The target is a lysozyme inhibitor LprI N-terminal domain-containing protein from candidate phyla bacteria: MGWWALPLVLVGFWGITQLDLDCAHKSRSRAQLDRILLAEIETAEDFAQAALGEALGGCLKGADPERCRTETRQRFGTAWTKQKAQIEEKYRRILEEFEVRCRASLT

The starting binder is a nanobody, numbered sequentially along its chain: QVQLQESGGGLVQPGGSLRLSCAASGSSVSNYFMGWYRQAPGKQRELVAAIATTGRILYADSVKGRFTISRDNAKNTVYLQMNSLKPEDTAVYYCTALSFALLEIYWGQGTQVTVSS

Structure prediction before any mutation:
């Protein structure tokens, strides 16, 4: 339950505060966003892996350990796909807003 | 697919130290999120320390400052240096390798650590 919340909090705050987006250097700004996105995904993966390991380990004491592991993998896979997509969408929106701002400044 | 063998457990007095080793075969430790779990009698297994493929290290709050995880890729081995041991650290310690791509976790057989005066 709580393990799903930790990666969102840590990742969102750290990545945003380090951006220096510059319309005069769009290619460099995009590369910076790509690096920050990848670092955020990697950080979220590390915490997700710790949570998955604990959840799978918890299955060892259950009445049906193999069913517990199968259901855990399925729920984890669905939730991770959603979390990764949320991170990617956040950075897509940041990039989109940057490009709109840059076009508006030319007009 | 990866096989894990722990060693280095034993009986130690409070305040003492032990170094656990986890030798891997069948695949490189650098391909996995490598972890140490422990299980005390009547309790659930809990993550103690982990080292990710990126090199990022995680510790449980209860062991921070006392335990150190490390990885030696040349020896295909992960270590847990345990210092300032307490009776509460008494448990079976398990080495793990977790594949995020496969959503699979592999366990060693465990090594007993007993901290008693």
């Amino acid at each position: 339950m709580g393990w799903w919340a930790l990666p969102l909090v840590l990742v969102g705050f750290w990545g945003i505060t380090q951006l220096d987006l510059d319309c005069a250097h769009k290619s460099r700004s995009r590369a910076q966003l790509d690096r920050i996105l990848l670092a955020e995904i990697e950080t979220a993966e590390d915490f997700a892996q710790a949570a998955l390991g604990e959840a799978l380990g918890g299955c060892l004491k259950g009445a049906d350990p193999e069913r517990c592991r199968t259901e855990t993998r399925q729920r984890f896979g669905t939730a991770w796909t959603k979390q990764k997509a949320q991170i990617e969408e956040k950075y897509r929106r940041i990039l989109e807003e940057f490009e709109v701002r840059c076009r508006a400044s030319l007009t | 697919q990866v096989q894990l063998q722990e060693s280095g457990g034993g009986l130690v007095q409070p305040g003492g130290s032990l170094r656990l080793s986890c030798a891997a075969s069948g695949s490189s430790v650098s391909n996995y999120f490598m972890g140490w779990y422990r299980q005390a009698p009547g309790k659930q297994r809990e993550l103690v320390a982990a080292i990710a493929t990126t090199g990022r290290i995680l510790y449980a709050d209860s062991v921070k400052g006392r335990f150190t995880i490390s990885r030696d890729n040349a020896k295909n081995t992960v270590y847990l240096q345990m210092n300032s041991l307490k009776p509460e650290d008494t448990a079976v310690y398990y080495c793990t390798a977790l594949s995020f791509a496969l959503l699979e976790i592999y366990w060693g057989q465990g090594t007993q650590v007993t901290v008693s005066s």

The site is mostly helical. One target stretch runs from acidic E42, E45 and D46, through Q49, A50, L52 and G53, to L60, while R73, F76 and W80 lie alongside. The nanobody meets this surface with its three CDR loops and part of its framework. Every structure and outcome here is computed, not measured. Each round tests replacements in the binder against the best design so far, called the parent sequence.

What does F100->L + L103->Q do in CDR3?

Result: The variant ranks far worse, with no reliable pose. The parent's F100 lies against target E45, Q49, F76 and W80, and its L103 against target L52, R73 and F76. Losing an aromatic ring while adding a polar amide probably suits this greasy patch poorly.

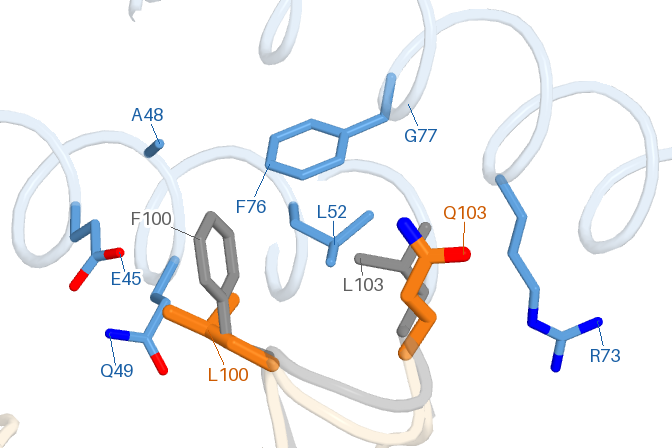
F100->L + L103->Q laid onto the parent's pose near target Q49, L52 and F76, with old side chains gray, new ones orange and target residues blue. Each close-up shows one of several predicted models, with close polar atoms joined by dashes; only those that persist from model to model count as bonds in the text.

How does F100->L + I105->L, also in CDR3, compare?

Result: Predicted affinity decreases sharply, and the pose is uncertain. The parent's I105 rests on target G53 and L56. Both replacements stay hydrophobic, which suggests that shape matters too, though either could be responsible.

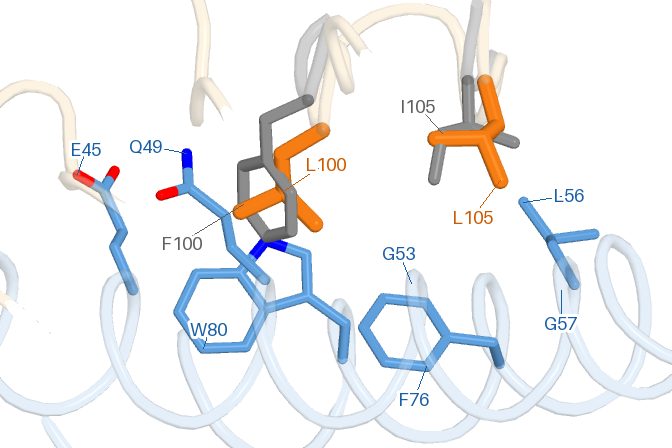
F100->L + I105->L near target G53, L56, F76 and W80.

What about R56->K + E104->D, in CDR2 and CDR3?

Result: This is a much poorer predicted binder, with no dependable placement. In the parent, R56 hydrogen-bonds to target T43 and touches D46, while E104 forms a salt bridge with target R73. The charges survive, but lysine offers fewer hydrogen-bond donors and aspartate has less reach.

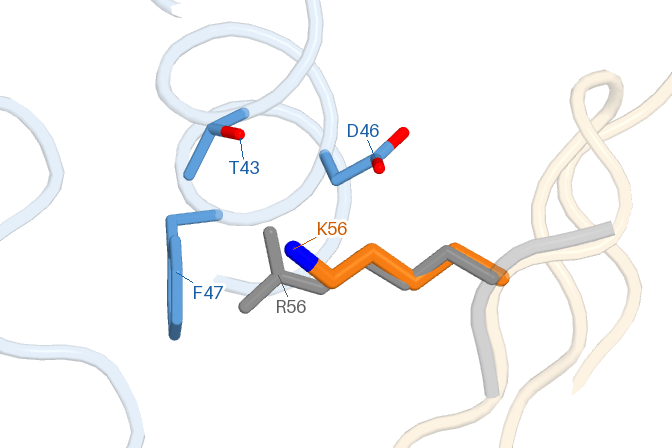
R56->K near target T43, D46 and F47.

How does F33->Y + R56->K, in CDR1 and CDR2, fare?

Result: The modelled interaction gets much weaker, and no convincing pose emerges. The parent's F33 covers target D46, Q49 and A50. An added hydroxyl might crowd that spot, but the lysine could equally explain the loss.

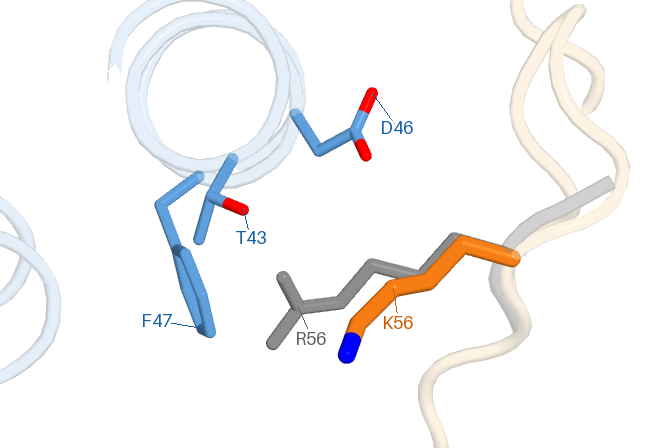
R56->K laid onto the parent's pose near target T43, D46 and F47.

What follows from N31->D + S99->D, in CDR1 and CDR3?

Result: The pair ranks better and enters the parent sequence. Neither position touches the target consistently before or after, so contacts do not explain the gain.

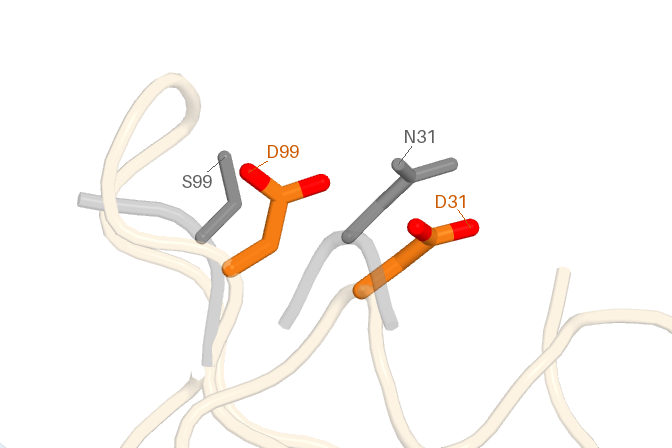
N31->D + S99->D, with no target residue close enough to draw.

What is the effect of L58->F + L98->T, in CDR2 and CDR3?

Result: It is predicted to be strongly deleterious, leaving the pose in doubt. The parent's L58 meets target F47, and its L98 meets target Q49 and L52. Phenylalanine adds bulk while threonine gives up nonpolar surface, and either may spoil the fit.

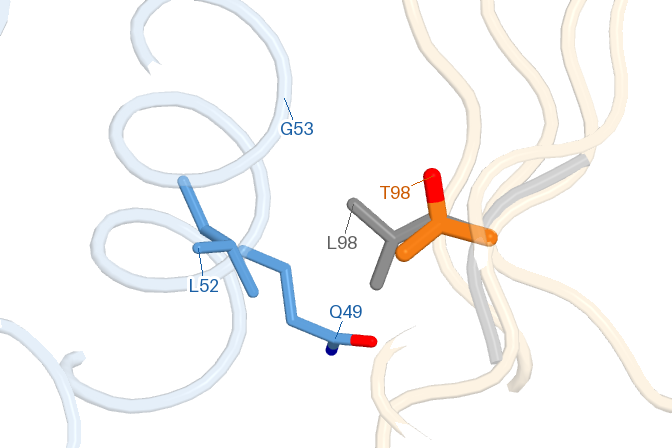
L98->T laid onto the parent's pose near target Q49, L52 and G53.

How does CDR3 respond to L98->W + L103->R?

Result: The design ranks far worse and cannot be placed reliably. Both original leucines lean on target L52. Tryptophan may be too large there, and arginine would bring a positive charge close to target R73.

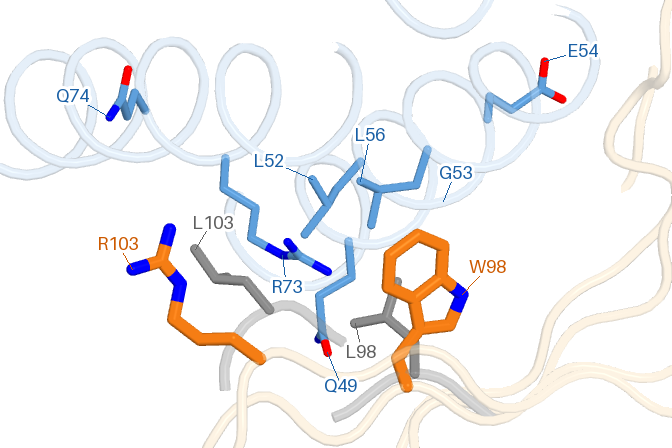
L98->W + L103->R laid onto the parent's pose near target Q49, L52 and R73.

What does S28->T do in CDR1?

Result: It is predicted to be neutral, so the parent stays. Neither serine nor the slightly larger threonine keeps a contact with the target.

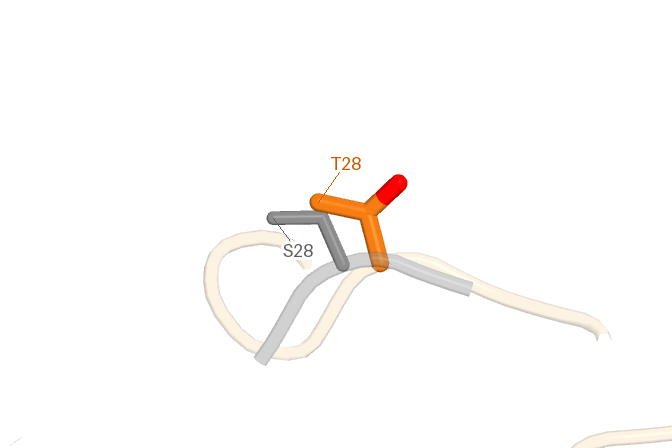
S28->T, with no target residue within drawing range.

What about F33->N + Y59->V, in CDR1 and CDR2?

Result: Predicted affinity falls steeply, with no trustworthy pose. Asparagine lacks the broad ring that covers target D46, Q49 and A50. The parent's Y59 has no lasting target contact, although replacing it could affect the nanobody's own structure.

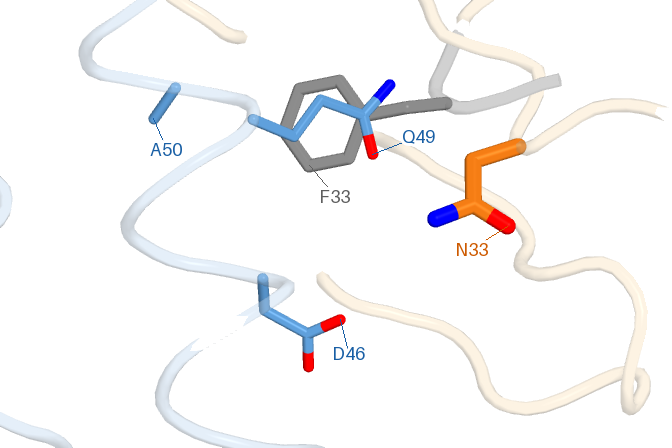
F33->N near target D46, Q49 and A50.

How does S28->T + I57->E, in CDR1 and CDR2, compare?

Result: The modelled interaction gets stronger, and both replacements are carried forward. Since S28->T alone was neutral, I57->E is the likelier contributor. Neither position engages the target steadily in either design, leaving the mechanism unexplained.

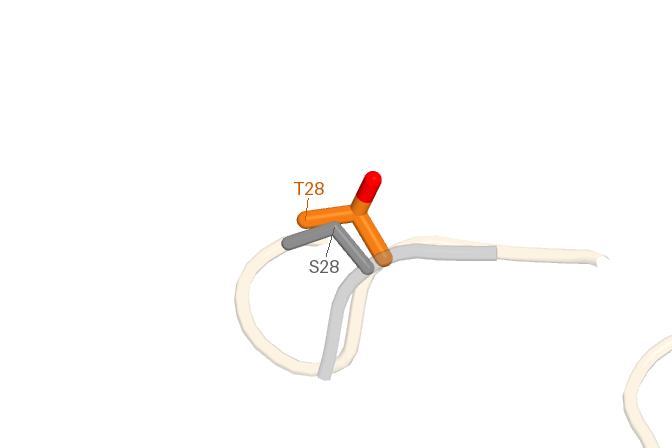
S28->T, with no target residue near enough to show.

What happens with F100->L + L102->E in CDR3?

Result: The variant is a far poorer predicted binder, and its pose is unresolved. The parent's L102 only grazes target R73, whereas its F100 sits against target F76 and W80. Every variant with F100->L has fared badly, casting suspicion on the lost ring.

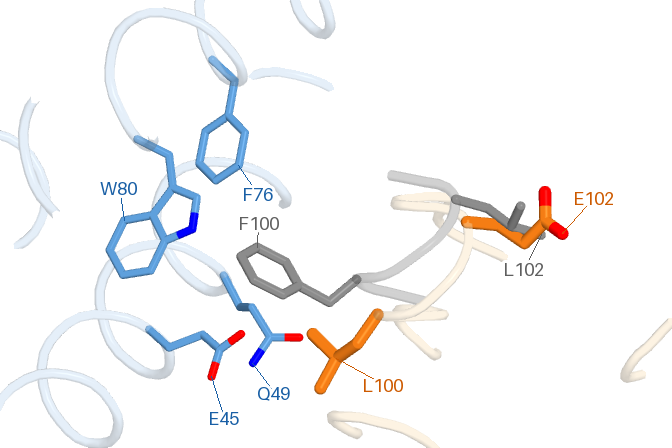
F100->L + L102->E laid onto the parent's pose near target E45, Q49, F76 and W80.

How does L98->Y + I105->V fare in the same loop?

Result: It ranks much worse, without a credible pose. Tyrosine may crowd target Q49 and L52, where the parent's leucine fits, and the shorter valine may leave a gap over target G53 and L56.

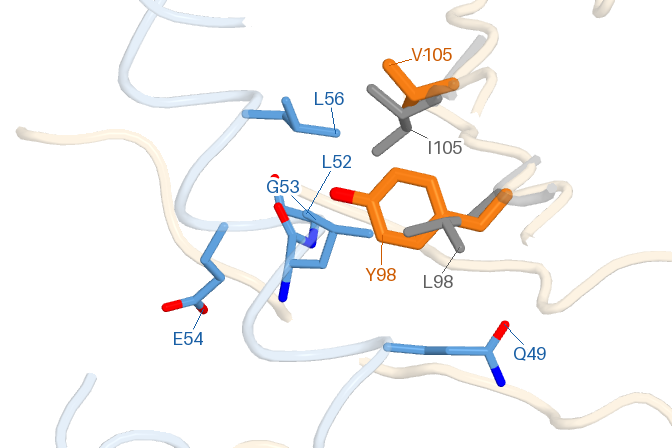
L98->Y + I105->V laid onto the parent's pose near target Q49, L52, G53 and L56.

What does F33->N + R56->Q do to CDR1 and CDR2?

Result: The modelled interaction weakens greatly, and the placement is uncertain. The parent's R56 now forms a salt bridge with target D46, which neutral glutamine cannot replace. The binder also loses the ring that touches the same aspartate.

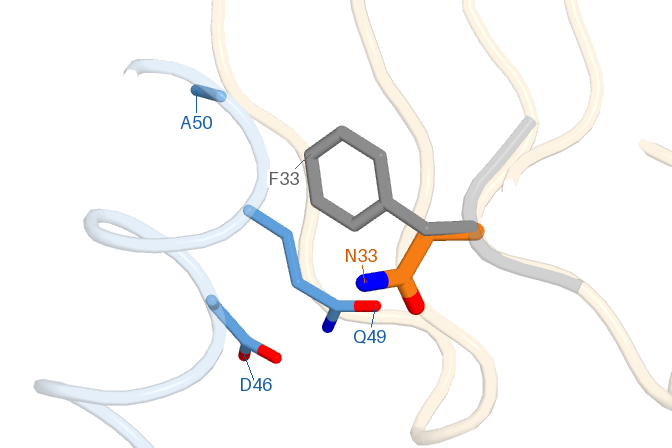
F33->N laid onto the parent's pose near target D46, Q49 and A50.

What about L103->Y alone in CDR3?

Result: Predicted affinity is about unchanged, and the parent keeps leucine. Tyrosine retains the contacts with target L52 and R73, including the backbone hydrogen bond to R73, but trades target F76 for G77. Binder F100 also gains contact with target L52. There seems to be room for a ring here, but no net benefit.

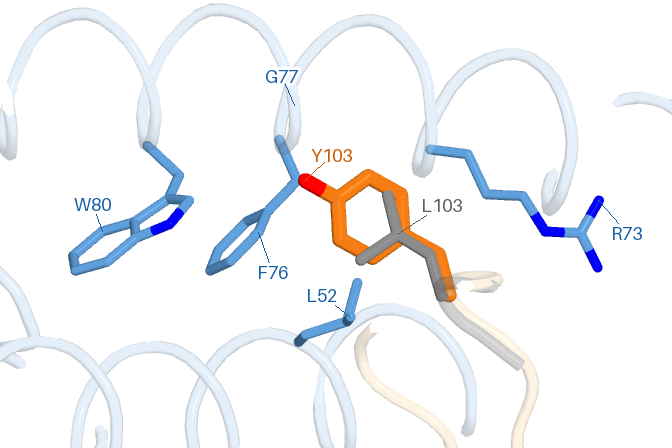
L103->Y near target L52, R73, F76 and G77.

How does F100->I + L103->N compare in CDR3?

Result: The pair is predicted to be highly deleterious, and no firm pose is found. As in the opening round, the binder loses its ring beside target F76 and W80 and gains an amide near target L52, probably weakening the hydrophobic packing.

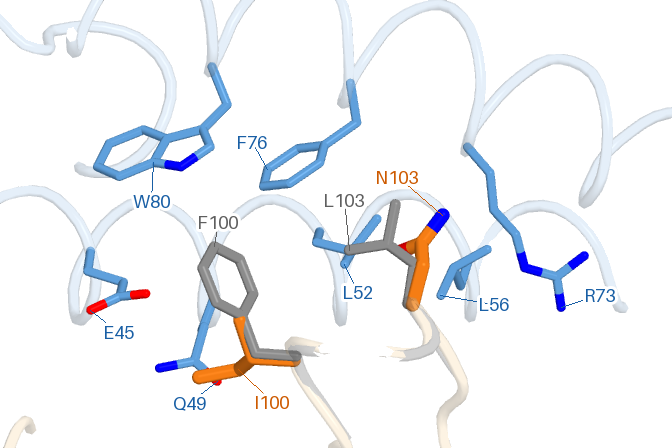
F100->I + L103->N laid onto the parent's pose near target L52, F76 and W80.

What does F33->S do in CDR1?

Result: The variant ranks far worse, with its pose in doubt. This time the loss can be assigned to binder position 33 alone. Small, polar serine presumably cannot cover target D46, Q49 and A50 as phenylalanine does.

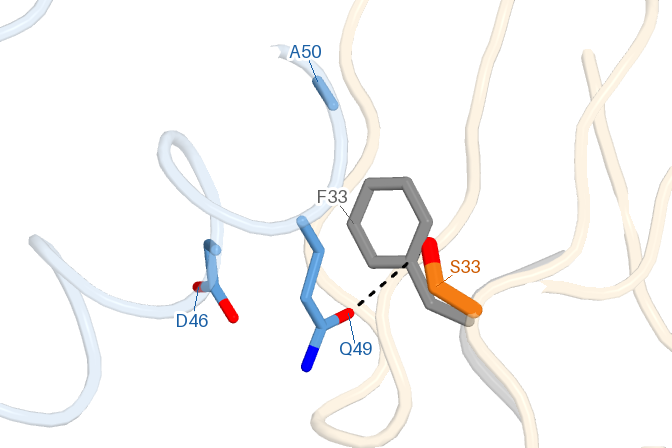
F33->S near target D46, Q49 and A50.

What is the effect of T54->R in CDR2?

Result: Predicted affinity increases, and the replacement is kept. The parent's threonine simply touches target E42. Arginine keeps that contact, hydrogen-bonds to the E42 backbone and forms salt bridges with target E42, E45 and D46. Its long, positive side chain appears well matched to this acidic cluster.

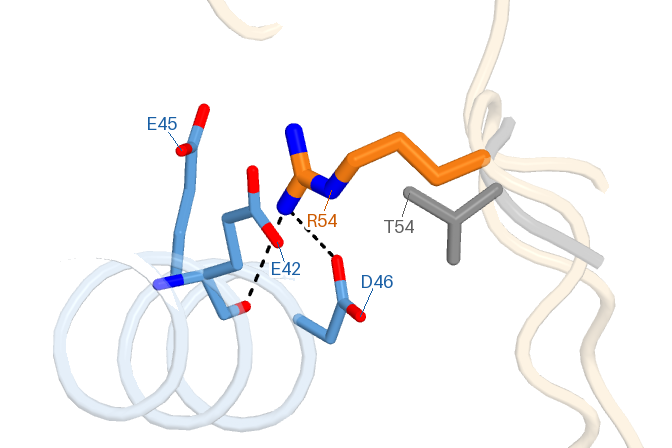
T54->R near target E42, E45 and D46.

The best design overall carries S28->T + N31->D + T54->R + I57->E + S99->D. It ranks far better than the start and has a confidently predicted interface: QVQLQESGGGLVQPGGSLRLSCAASGSTVSDYFMGWYRQAPGKQRELVAAIATRGRELYADSVKGRFTISRDNAKNTVYLQMNSLKPEDTAVYYCTALDFALLEIYWGQGTQVTVSS

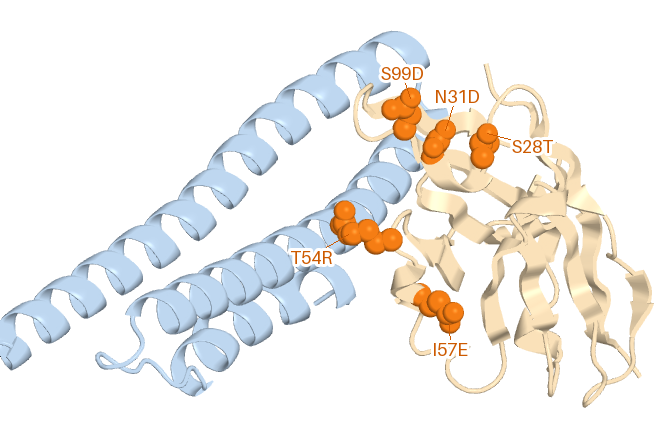
The final complex, target pale blue and binder pale orange, with side chains that differ from the start as orange spheres.

For this target, the predictions favor a hydrophobic center flanked by complementary charges. On the binder, that means phenylalanine at 33 over target D46, Q49 and A50, and at 100 against target F76 and W80. Binder L98, L103 and I105 cover the surface around target L52, G53 and L56, with tyrosine tolerated at 103. Binder L58 meets target F47, and framework residues Y37, R45, L47 and W107 extend the interface along target A50 to L60.

At the edges, the models favor binder R54 and R56 facing the target's acidic cluster, and binder E104 facing target R73. The binder's D31, E57 and D99 accompany predicted gains that contacts do not explain.

The predictions argue most directly against a small polar residue at binder position 33. They also discourage losing the ring at 100, putting amides or arginine at 103, resizing 98, and making even conservative swaps at 56, 58, 104 or 105. Those warnings are less certain, because each comes from replacements tested in pairs.